Researcher: The target is an FAD/FMN-containing dehydrogenase from Myxococcia, possibly one domain of it.

Target sequence: MRWILLAAGPALLVALAAGGEPLAIGDRLEPVGLEDQHGESHTIDTAVKRLLFSRDMDGGDVLKEAVADQTGESLGALGAVYVADIHEMPGLVARLFAIPAMRKRAYPVLLDRDGTATANLPDEEGKATILVLDGLVLKEAHHLATVEAVRAQLGLAAREAD

Starting nanobody, numbered sequentially along the chain: EVQLQESGGGLVQAGGSLRLSCAASGSISSINLMGWYRQAPGKQREVVAVIFRGGRTFYVDSVKGRFTISRDNAKNTVYLQMNSLKPEDTAVYYCNVQYGKNDESDEWGKGTLVTVSS

In silico complex, binder last:
């Protein structure tokens, strides 16, 4: 007779070990190819120093405001790439409102439409995320709720309220 | 299973105001997205405004600053306050709600006519 029930404890290790843990400091990101809001392909590779990331609209609003004065060139000079996971956004909202608005920005926004390419990126609900990378190794993760905090993390001057 | 009851349409002079209401009833699980759409004669139906359960809103550019969408989650009711109405706002206005897993289910109202005279 086997008493596996008692040894199996509260579902403990298997469920937690199988849960897709976010990348931790010291982990390496796999290179990732994504299309931007114009349908152009980009690769997150070893040249990227900072990954600007949002998984929800509130975090996206913080990032958008924080880099509103930037261009593809100036973000590139920071070693920065902007990625948005929009898989929870209703398709109508994405198609009719969000993506058209992103096309007006002066920089690429790489889009994860199904949530798979960015699934292991750490984030906090409602916050912007900045991941500091060296050769795709995660060195720092910052979850920031304000425009000022994001700009400070990027080394940008404080923006005037406008 | 979800039923929509629209009200508030009618005839108004340019510059006037109307308030549309749409109440959802029936087998309601949480309704994530509610919205207003319109169809002018000879045109395709287009979105006017949508609102999430959390209150985030989106508007088509032609109505920004003039129309306000709001919702009462306790009553499962969405409203459209239409101010500074123009003749080009003349259309049948439809309520739509999206619900279920990944907002895969939706229901449409029967529409209410808004006529803006010049």
């Amino acid at each position: 007779m086997r008493w596996i029930l008692l040894a199996a404890g509260p579902a403990l290790l298997v469920a937690l070990a199988a849960g897709g843990e976010p990348l931790a400091i010291g982990d390496r990101l796999e290179p990732v190819g994504l299309e931007d809001q114009h349908g152009e392909s980009h690769t997150i590779d070893t040249a990227v120093k900072r990954l600007l990331f949002s998984r929800d609209m509130d975090g996206g609003d913080v990032l958008k405001e924080a880099v509103a004065d930037q261009t593809g060139e100036s973000l590139g000079a920071l070693g920065a790439v902007y990625v948005a996971d929009i898989h929870e956004m209703p398709g109508l909202v994405a198609r009719l409102f969000a993506i058209p608005a992103m096309r007006k920005r002066a920089y690429p926004v790489l889009l994860d439409r199904d949530g798979t390419a960015t699934a292991n990126l750490p984030d906090e609900e409602g916050k912007a995320t900045i991941l500091v990378l060296d050769g795709l190794v995660l060195k720092e993760a910052h979850h920031l709720a304000t425009v000022e905090a994001v700009r400070a993390q990027l080394g940008l001057a404080a923006r005037e309220a406008d | 299973e979800v039923q929509l009851q629209e009200s508030g349409g009618g005839l108004v002079q340019a510059g006037g105001s109307l308030r549309l209401s749409c109440a959802a009833s029936g087998s309601i699980s949480s309704i994530n997205l509610m919205g207003w759409y319109r169809q002018a004669p000879g045109k395709q139906r287009e979105v006017v405004a949508v609102i999430f359960r959390g209150g985030r809103t989106f508007y088509v550019d032609s109505v920004k600053g003039r129309f306000t969408i709001s919702r009462d989650n306790a009553k499962n009711t969405v409203y459209l306050q239409m101010n500074s109405l123009k003749p080009e706002d003349t259309a049948v206005y439809y309520c739509n709600v999206q619900y279920g897993k990944n907002d895969e289910s939706d229901e449409w109202g029967k529409g209410t006519l808004v006529t803006v005279s010049s």

Modeller: Structures and outcomes here are computed, not measured: the effect of each sequence change is inferred from how a structure prediction model scores the interface.

Researcher: The first mutant has isoleucine in place of Asn32, in CDR1. What does Asn32 touch, and what does the mutation do?

Modeller: Asn32 only grazes the target's Pro90, in a loop. The mutation is computed to be favorable, so this mutant becomes the running best. Ile32 still makes only slight contact with Pro90. The clearer changes are in the binder's CDR3: Lys101 gains a salt bridge with target Glu88 and a backbone-to-backbone hydrogen bond with target Gly91, and Asp103 gains a salt bridge with target Arg95. Binder Leu33 loses its packing on Pro90. A nonpolar side chain probably suits the edge of a proline better than a polar one, though the contacts at 32 alone don't account for the gain.

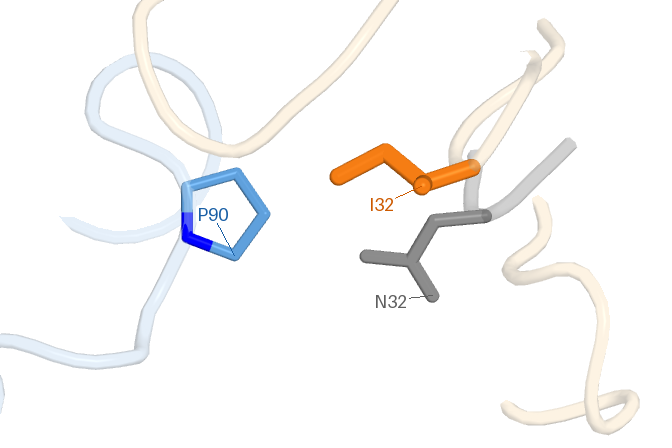
Close-up of isoleucine in place of Asn32, with the old side chain in gray, the new one in orange and target Pro90 in blue. Here and below, any dashes link polar atoms that lie close in one sampled model; the text follows the consensus of the predictions, so the two can differ.

Researcher: Next is asparagine in place of Gln98, at the start of CDR3. It keeps the same amide group on a shorter side chain.

Modeller: Gln98 lightly touches target Pro90 and Leu92. With asparagine there, predicted affinity decreases, and the running best stays as it was. Asn98 has no steady contact with the target, probably because the shorter side chain no longer reaches it.

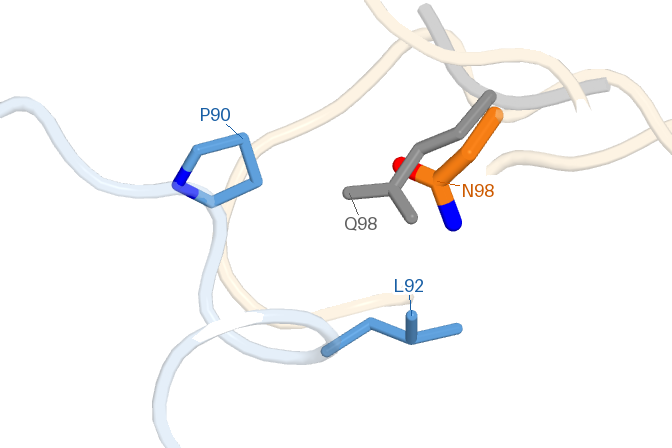
Close-up of asparagine in place of Gln98, with target Pro90 and Leu92 drawn.

Researcher: What about valine in place of Lys101? That lysine packs on target Glu88, forms a salt bridge with it, and hydrogen-bonds to Gly91 through its backbone. The mutation removes a charge that has a partner.

Modeller: Predicted affinity increases, and valine is carried forward. Val101 packs on target Glu88, Met89 and Pro90, and the backbone hydrogen bond to Gly91 remains. The salt bridge is gone, but a compact nonpolar side chain likely suits Met89 and Pro90 well enough to make up for it.

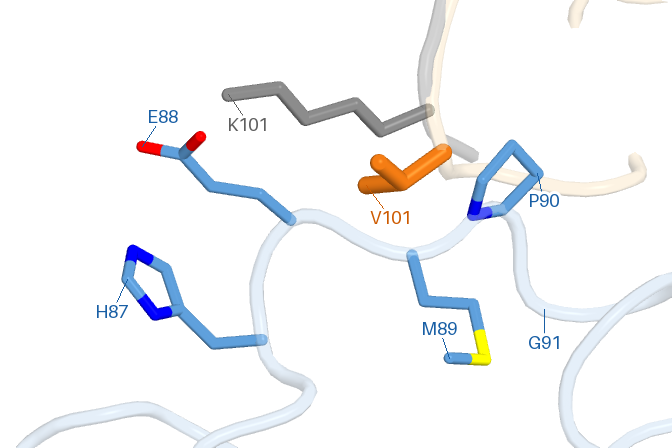
Close-up of valine in place of Lys101, with target His87, Glu88, Met89, Pro90 and Gly91 drawn.

Researcher: Now methionine in place of Leu33, in CDR1. In the running best, Leu33 packs on target Val93, which sits on a helix.

Modeller: This one is computed to be neutral: predicted affinity stays about the same, and Leu33 is retained. Met33 packs on Val93 and also on Pro90. Both side chains are nonpolar and similar in size, which probably explains why the swap matters so little.

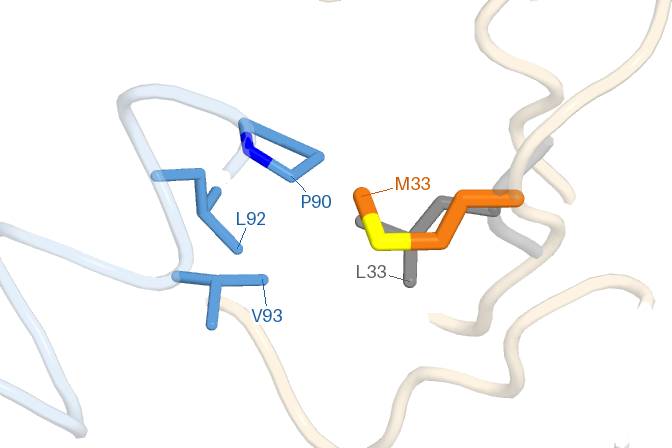
Close-up of methionine in place of Leu33, with target Pro90, Leu92 and Val93 drawn.

Researcher: The next mutant carries two mutations in CDR2: valine in place of Phe52 and glutamine in place of Arg56. What do the old residues do?

Modeller: Phe52 packs on target Met57, Pro90 and Val93. Arg56 packs on Met57 and forms salt bridges with target Asp58 and Asp61, on the same helix as Met57. Together the mutations are computed to be unfavorable, and neither is kept. Val52 just brushes Val93, while Gln56 still packs on Met57 but has lost both salt bridges. A few contacts appear elsewhere, including a salt bridge between the binder's own Asp61 and target Lys104. A smaller side chain at 52 and a lost charge at 56 could each contribute; this mutant can't separate them.

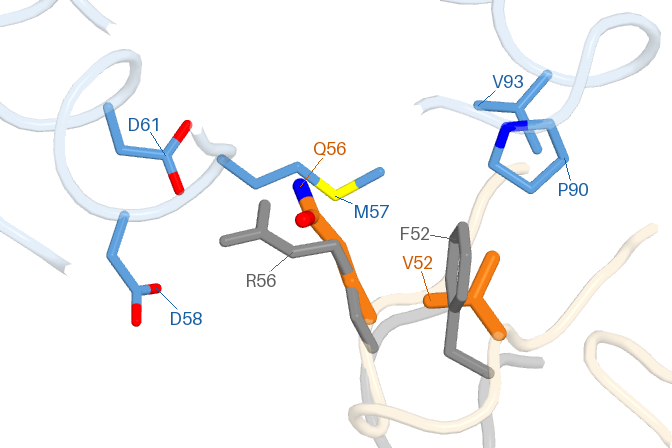
Close-up of valine in place of Phe52 and glutamine in place of Arg56, with target Met57, Asp58, Asp61, Pro90 and Val93 drawn.

Researcher: Take position 56 alone, then, with tyrosine in place of Arg56. It swaps a charge for an aromatic ring.

Modeller: Predicted affinity decreases sharply, so Arg56 stays. The binder shifts on the target, and Tyr56 packs on Met57, Met89, Pro90 and Val93. That is more packing than arginine has, but both salt bridges are gone. The likely reason is that tyrosine carries no positive charge to pair with Asp58 and Asp61.

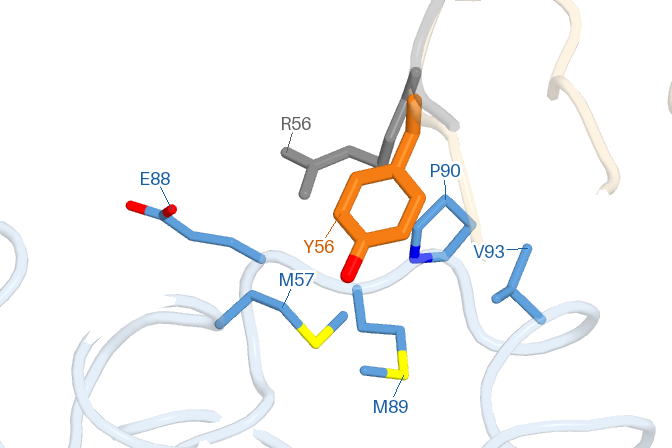
Close-up of tyrosine in place of Arg56, the old binder laid onto the new pose, with target Met57, Glu88, Met89, Pro90 and Val93 drawn.

Researcher: Another double mutant: leucine in place of Tyr59, in CDR2, and phenylalanine in place of Val101, in CDR3.

Modeller: Tyr59 makes only marginal contact with target Phe97, while Val101 has the packing and backbone hydrogen bond described earlier. The pair is computed to be unfavorable, and the running best is unchanged. Leu59 touches Phe97 as lightly as tyrosine does. Phe101 keeps Glu88, Pro90 and the backbone hydrogen bond to Gly91, but no longer packs on Met89. Phenylalanine may be too bulky there, although the two mutations aren't tested apart.

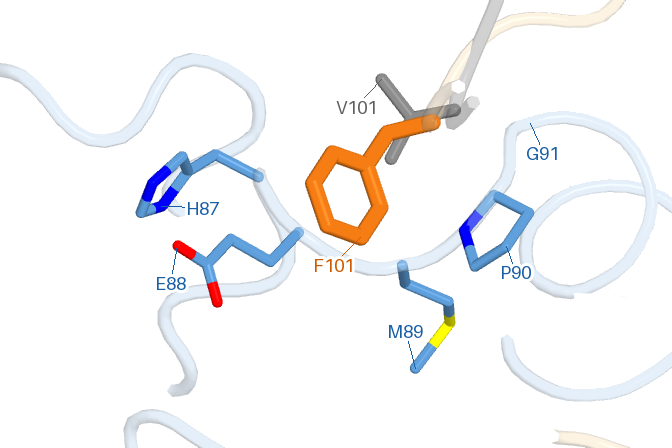
Close-up of phenylalanine in place of Val101, with target His87, Glu88, Met89, Pro90 and Gly91 drawn.

Researcher: Tyrosine in place of Arg56 comes back here, now joined by glutamate in place of Asp103 in CDR3. Asp103 forms a salt bridge with target Arg95, and its side chain hydrogen-bonds to the backbone of Leu92.

Modeller: The combination is computed to be strongly unfavorable, and both mutations are dropped. The binder sits in a different pose, where Tyr56 has the same packing as in the single mutant and Glu103 packs on target Leu96 without its salt bridge to Arg95. Since tyrosine at 56 is already strongly unfavorable by itself, losing arginine's charge may be enough to explain the result. It says little about glutamate at 103.

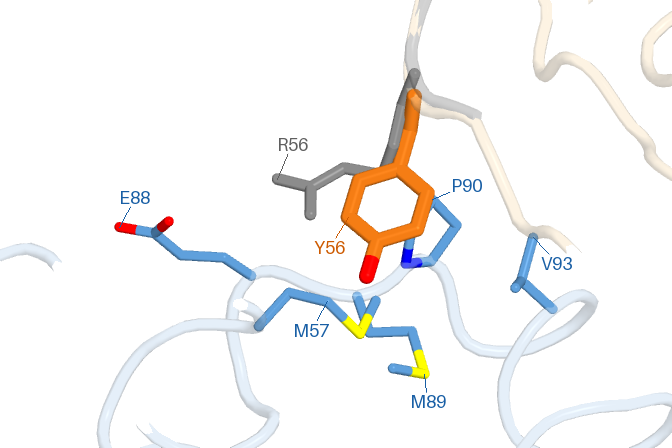
Close-up of tyrosine in place of Arg56 in the double mutant, the old binder laid onto the new pose, with target Met57, Glu88, Met89, Pro90 and Val93 drawn.

Researcher: Turn to Phe58, at the end of CDR2, which packs on target Met57, Val93 and Phe97. What happens with methionine in its place?

Modeller: Predicted affinity decreases, and Phe58 remains. Met58 still packs on Val93 and Phe97 but loses Met57. Methionine is nonpolar too, but it lacks an aromatic ring, which probably makes it a poorer filler among these side chains.

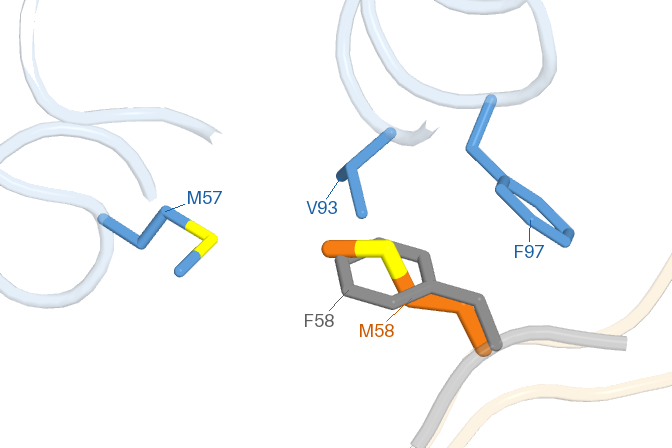
Close-up of methionine in place of Phe58, with target Met57, Val93 and Phe97 drawn.

Researcher: And glycine in place of Phe58?

Modeller: That takes away the whole side chain, and predicted affinity falls steeply. The running best stands. The model no longer places the binder with any confidence, so there are no new contacts to interpret. Presumably the nonpolar packing on all three target residues is simply missing.

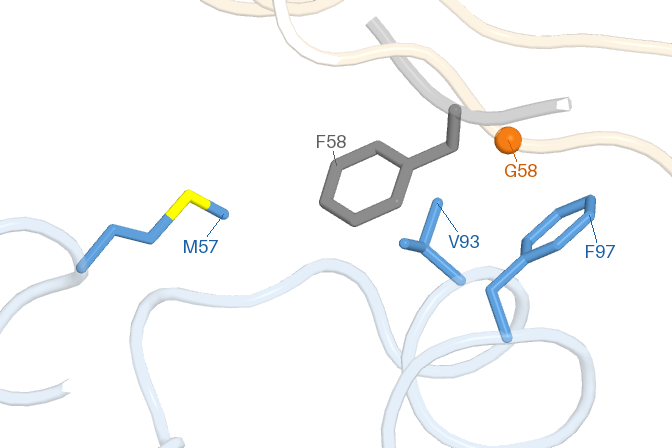
Close-up of glycine in place of Phe58, with target Met57, Val93 and Phe97 drawn.

Researcher: Aspartate in place of Phe58 would put a negative charge at the same spot.

Modeller: It is computed to be highly unfavorable, and it isn't adopted. Again the model gives no trustworthy placement. A charged side chain is likely a bad match for Met57, Val93 and Phe97, which are all nonpolar.

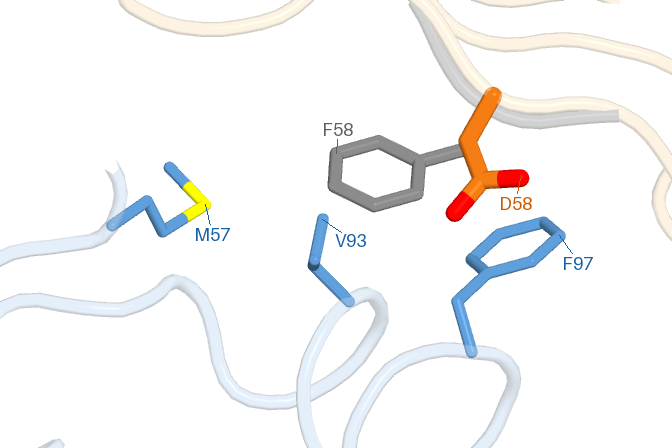
Close-up of aspartate in place of Phe58, the mutant laid onto the earlier design's pose, with target Met57, Val93 and Phe97 drawn.

Researcher: The next mutant pairs leucine in place of Phe52 with glutamate in place of Asp103. Phe52 packs on Met57, Pro90 and Val93; Asp103 has its salt bridge to Arg95 and its hydrogen bond to the backbone of Leu92.

Modeller: Predicted affinity increases, and both mutations enter the running best. Leu52 packs on Met57 alone. Glu103 keeps the salt bridge with Arg95 and packs on Gly91 and Leu92, though the hydrogen bond is lost. Ile32 now packs on Pro90. Glutamate's longer side chain may allow the added packing while keeping the charge, but the gain belongs to the pair, and nothing here divides it.

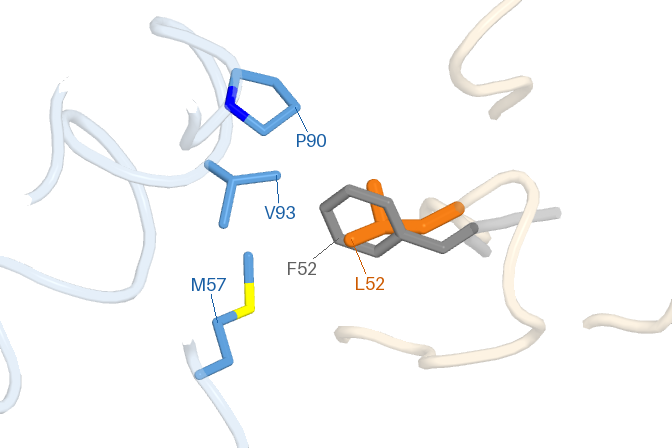
Close-up of leucine in place of Phe52, with target Met57, Pro90 and Val93 drawn.

Researcher: Does position 103 need its charge? Try tyrosine in place of Glu103.

Modeller: The mutation is computed to be unfavorable, and Glu103 stays. Tyr103 packs on Pro90, but the salt bridge to Arg95 is gone. Ile32 loses Pro90, Leu52 loses Met57 and Val101 loses Glu88. The simplest reading is that an uncharged ring can't replace an acid facing Arg95.

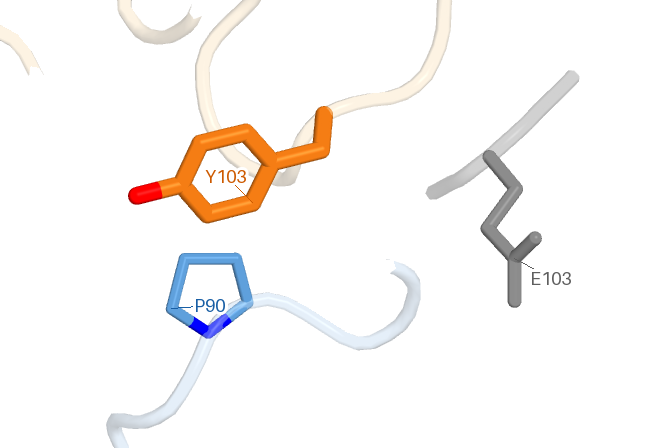
Close-up of tyrosine in place of Glu103, the old binder laid onto the new pose, with target Pro90 drawn.

Researcher: Back to Phe58, which in the running best packs on Val93 and Phe97. What about isoleucine in its place?

Modeller: Predicted affinity drops by a large margin, and the mutation is rejected. Yet Ile58 packs on the same two residues, and binder Val60 even gains packing on Phe97. The contacts don't explain so large a drop. Isoleucine's smaller, non-aromatic side chain may fill the space less well.

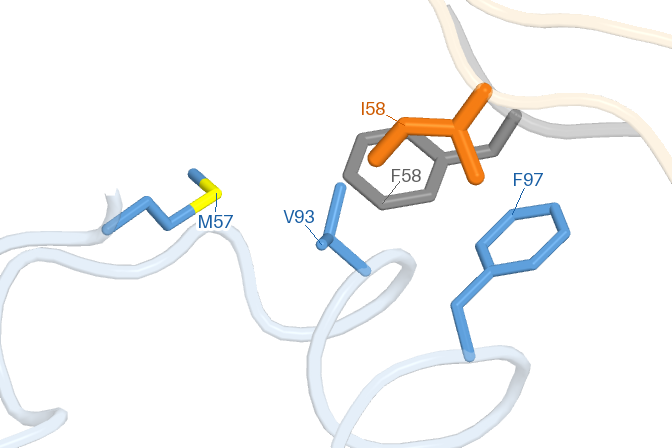
Close-up of isoleucine in place of Phe58, with target Met57, Val93 and Phe97 drawn.

Researcher: Aspartate in place of Ser105, then, late in CDR3. Does Ser105 touch anything?

Modeller: It has no steady contact with the target, and neither does Asp105. Predicted affinity is essentially unchanged, and serine is kept. A side chain that doesn't meet the target probably has little to offer or to lose.

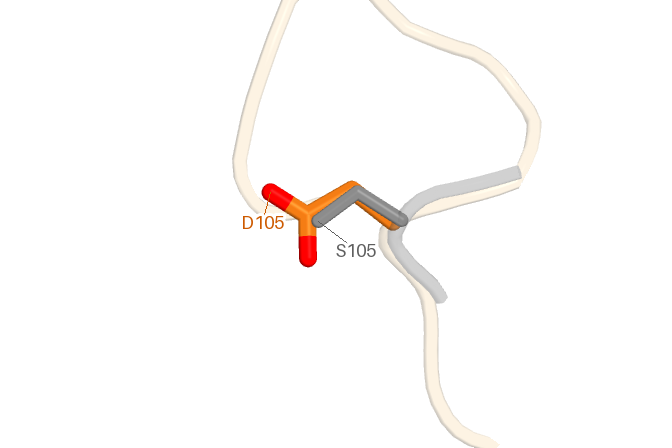
Close-up of aspartate in place of Ser105, with no target residue close enough to be drawn.

Researcher: Last, lysine in place of Arg56. The positive charge stays, so are Asp58 and Asp61 still satisfied?

Modeller: Only partly. Predicted affinity decreases greatly, and Arg56 is retained. Lys56 packs on Met57 and forms a salt bridge with Asp61, but not with Asp58. Charge alone seems not to be enough; arginine's larger charged group probably serves the two acids better.

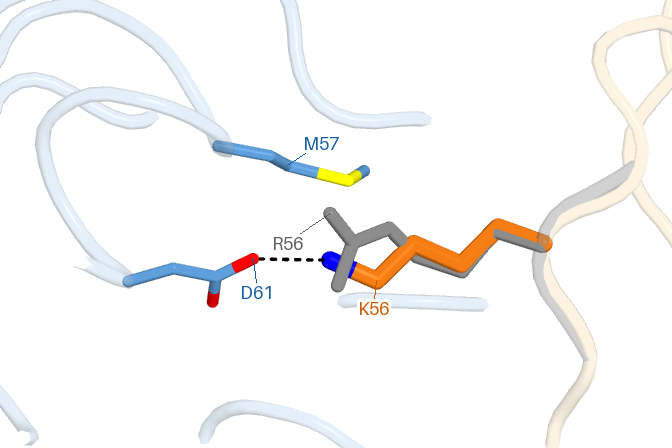
Close-up of lysine in place of Arg56, the old binder laid onto the new pose, with target Met57 and Asp61 drawn.

Researcher: Which design is the best overall, then?

Modeller: The one with isoleucine at 32, leucine at 52, valine at 101 and glutamate at 103. Its predicted affinity is far higher than the starting design's, and its interface is confidently modelled. Whether it really binds is unknown.

Final sequence: EVQLQESGGGLVQAGGSLRLSCAASGSISSIILMGWYRQAPGKQREVVAVILRGGRTFYVDSVKGRFTISRDNAKNTVYLQMNSLKPEDTAVYYCNVQYGVNEESDEWGKGTLVTVSS

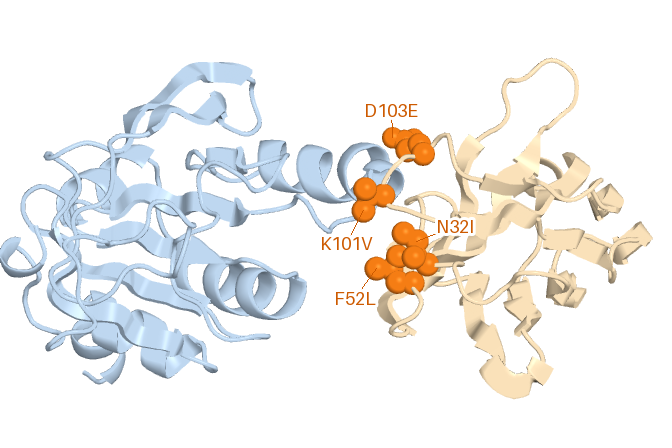
The whole final complex, with the target in pale blue, the binder in pale orange and the side chains that differ from the start as orange spheres.

Researcher: What does this target want from a binder?

Modeller: The predictions favor a nonpolar center flanked by well-placed charges. Position 58 wants phenylalanine against Val93 and Phe97: methionine is worse, and isoleucine, glycine and aspartate are much worse. Position 56 wants arginine, packed on Met57 and paired with both Asp58 and Asp61; lysine and tyrosine each cost a great deal.

In CDR3, position 101 favors a small nonpolar side chain against Met89 and Pro90, with its backbone bonded to Gly91. Valine beats lysine, while phenylalanine looks worse, though only in a double mutant. Position 103 favors an acid facing Arg95. Glutamate is in the best design, but its gain is shared with leucine at 52, so neither is proven alone. Gln98 is better left than shortened to asparagine.

In CDR1, isoleucine is favored over asparagine at 32, near Pro90, and position 33 accepts leucine or methionine. Val47 and Val50 also pack on Phe97, but they are untested. The things to avoid are polar or missing side chains at 58, the loss of either salt bridge at 56, and an uncharged residue at 103.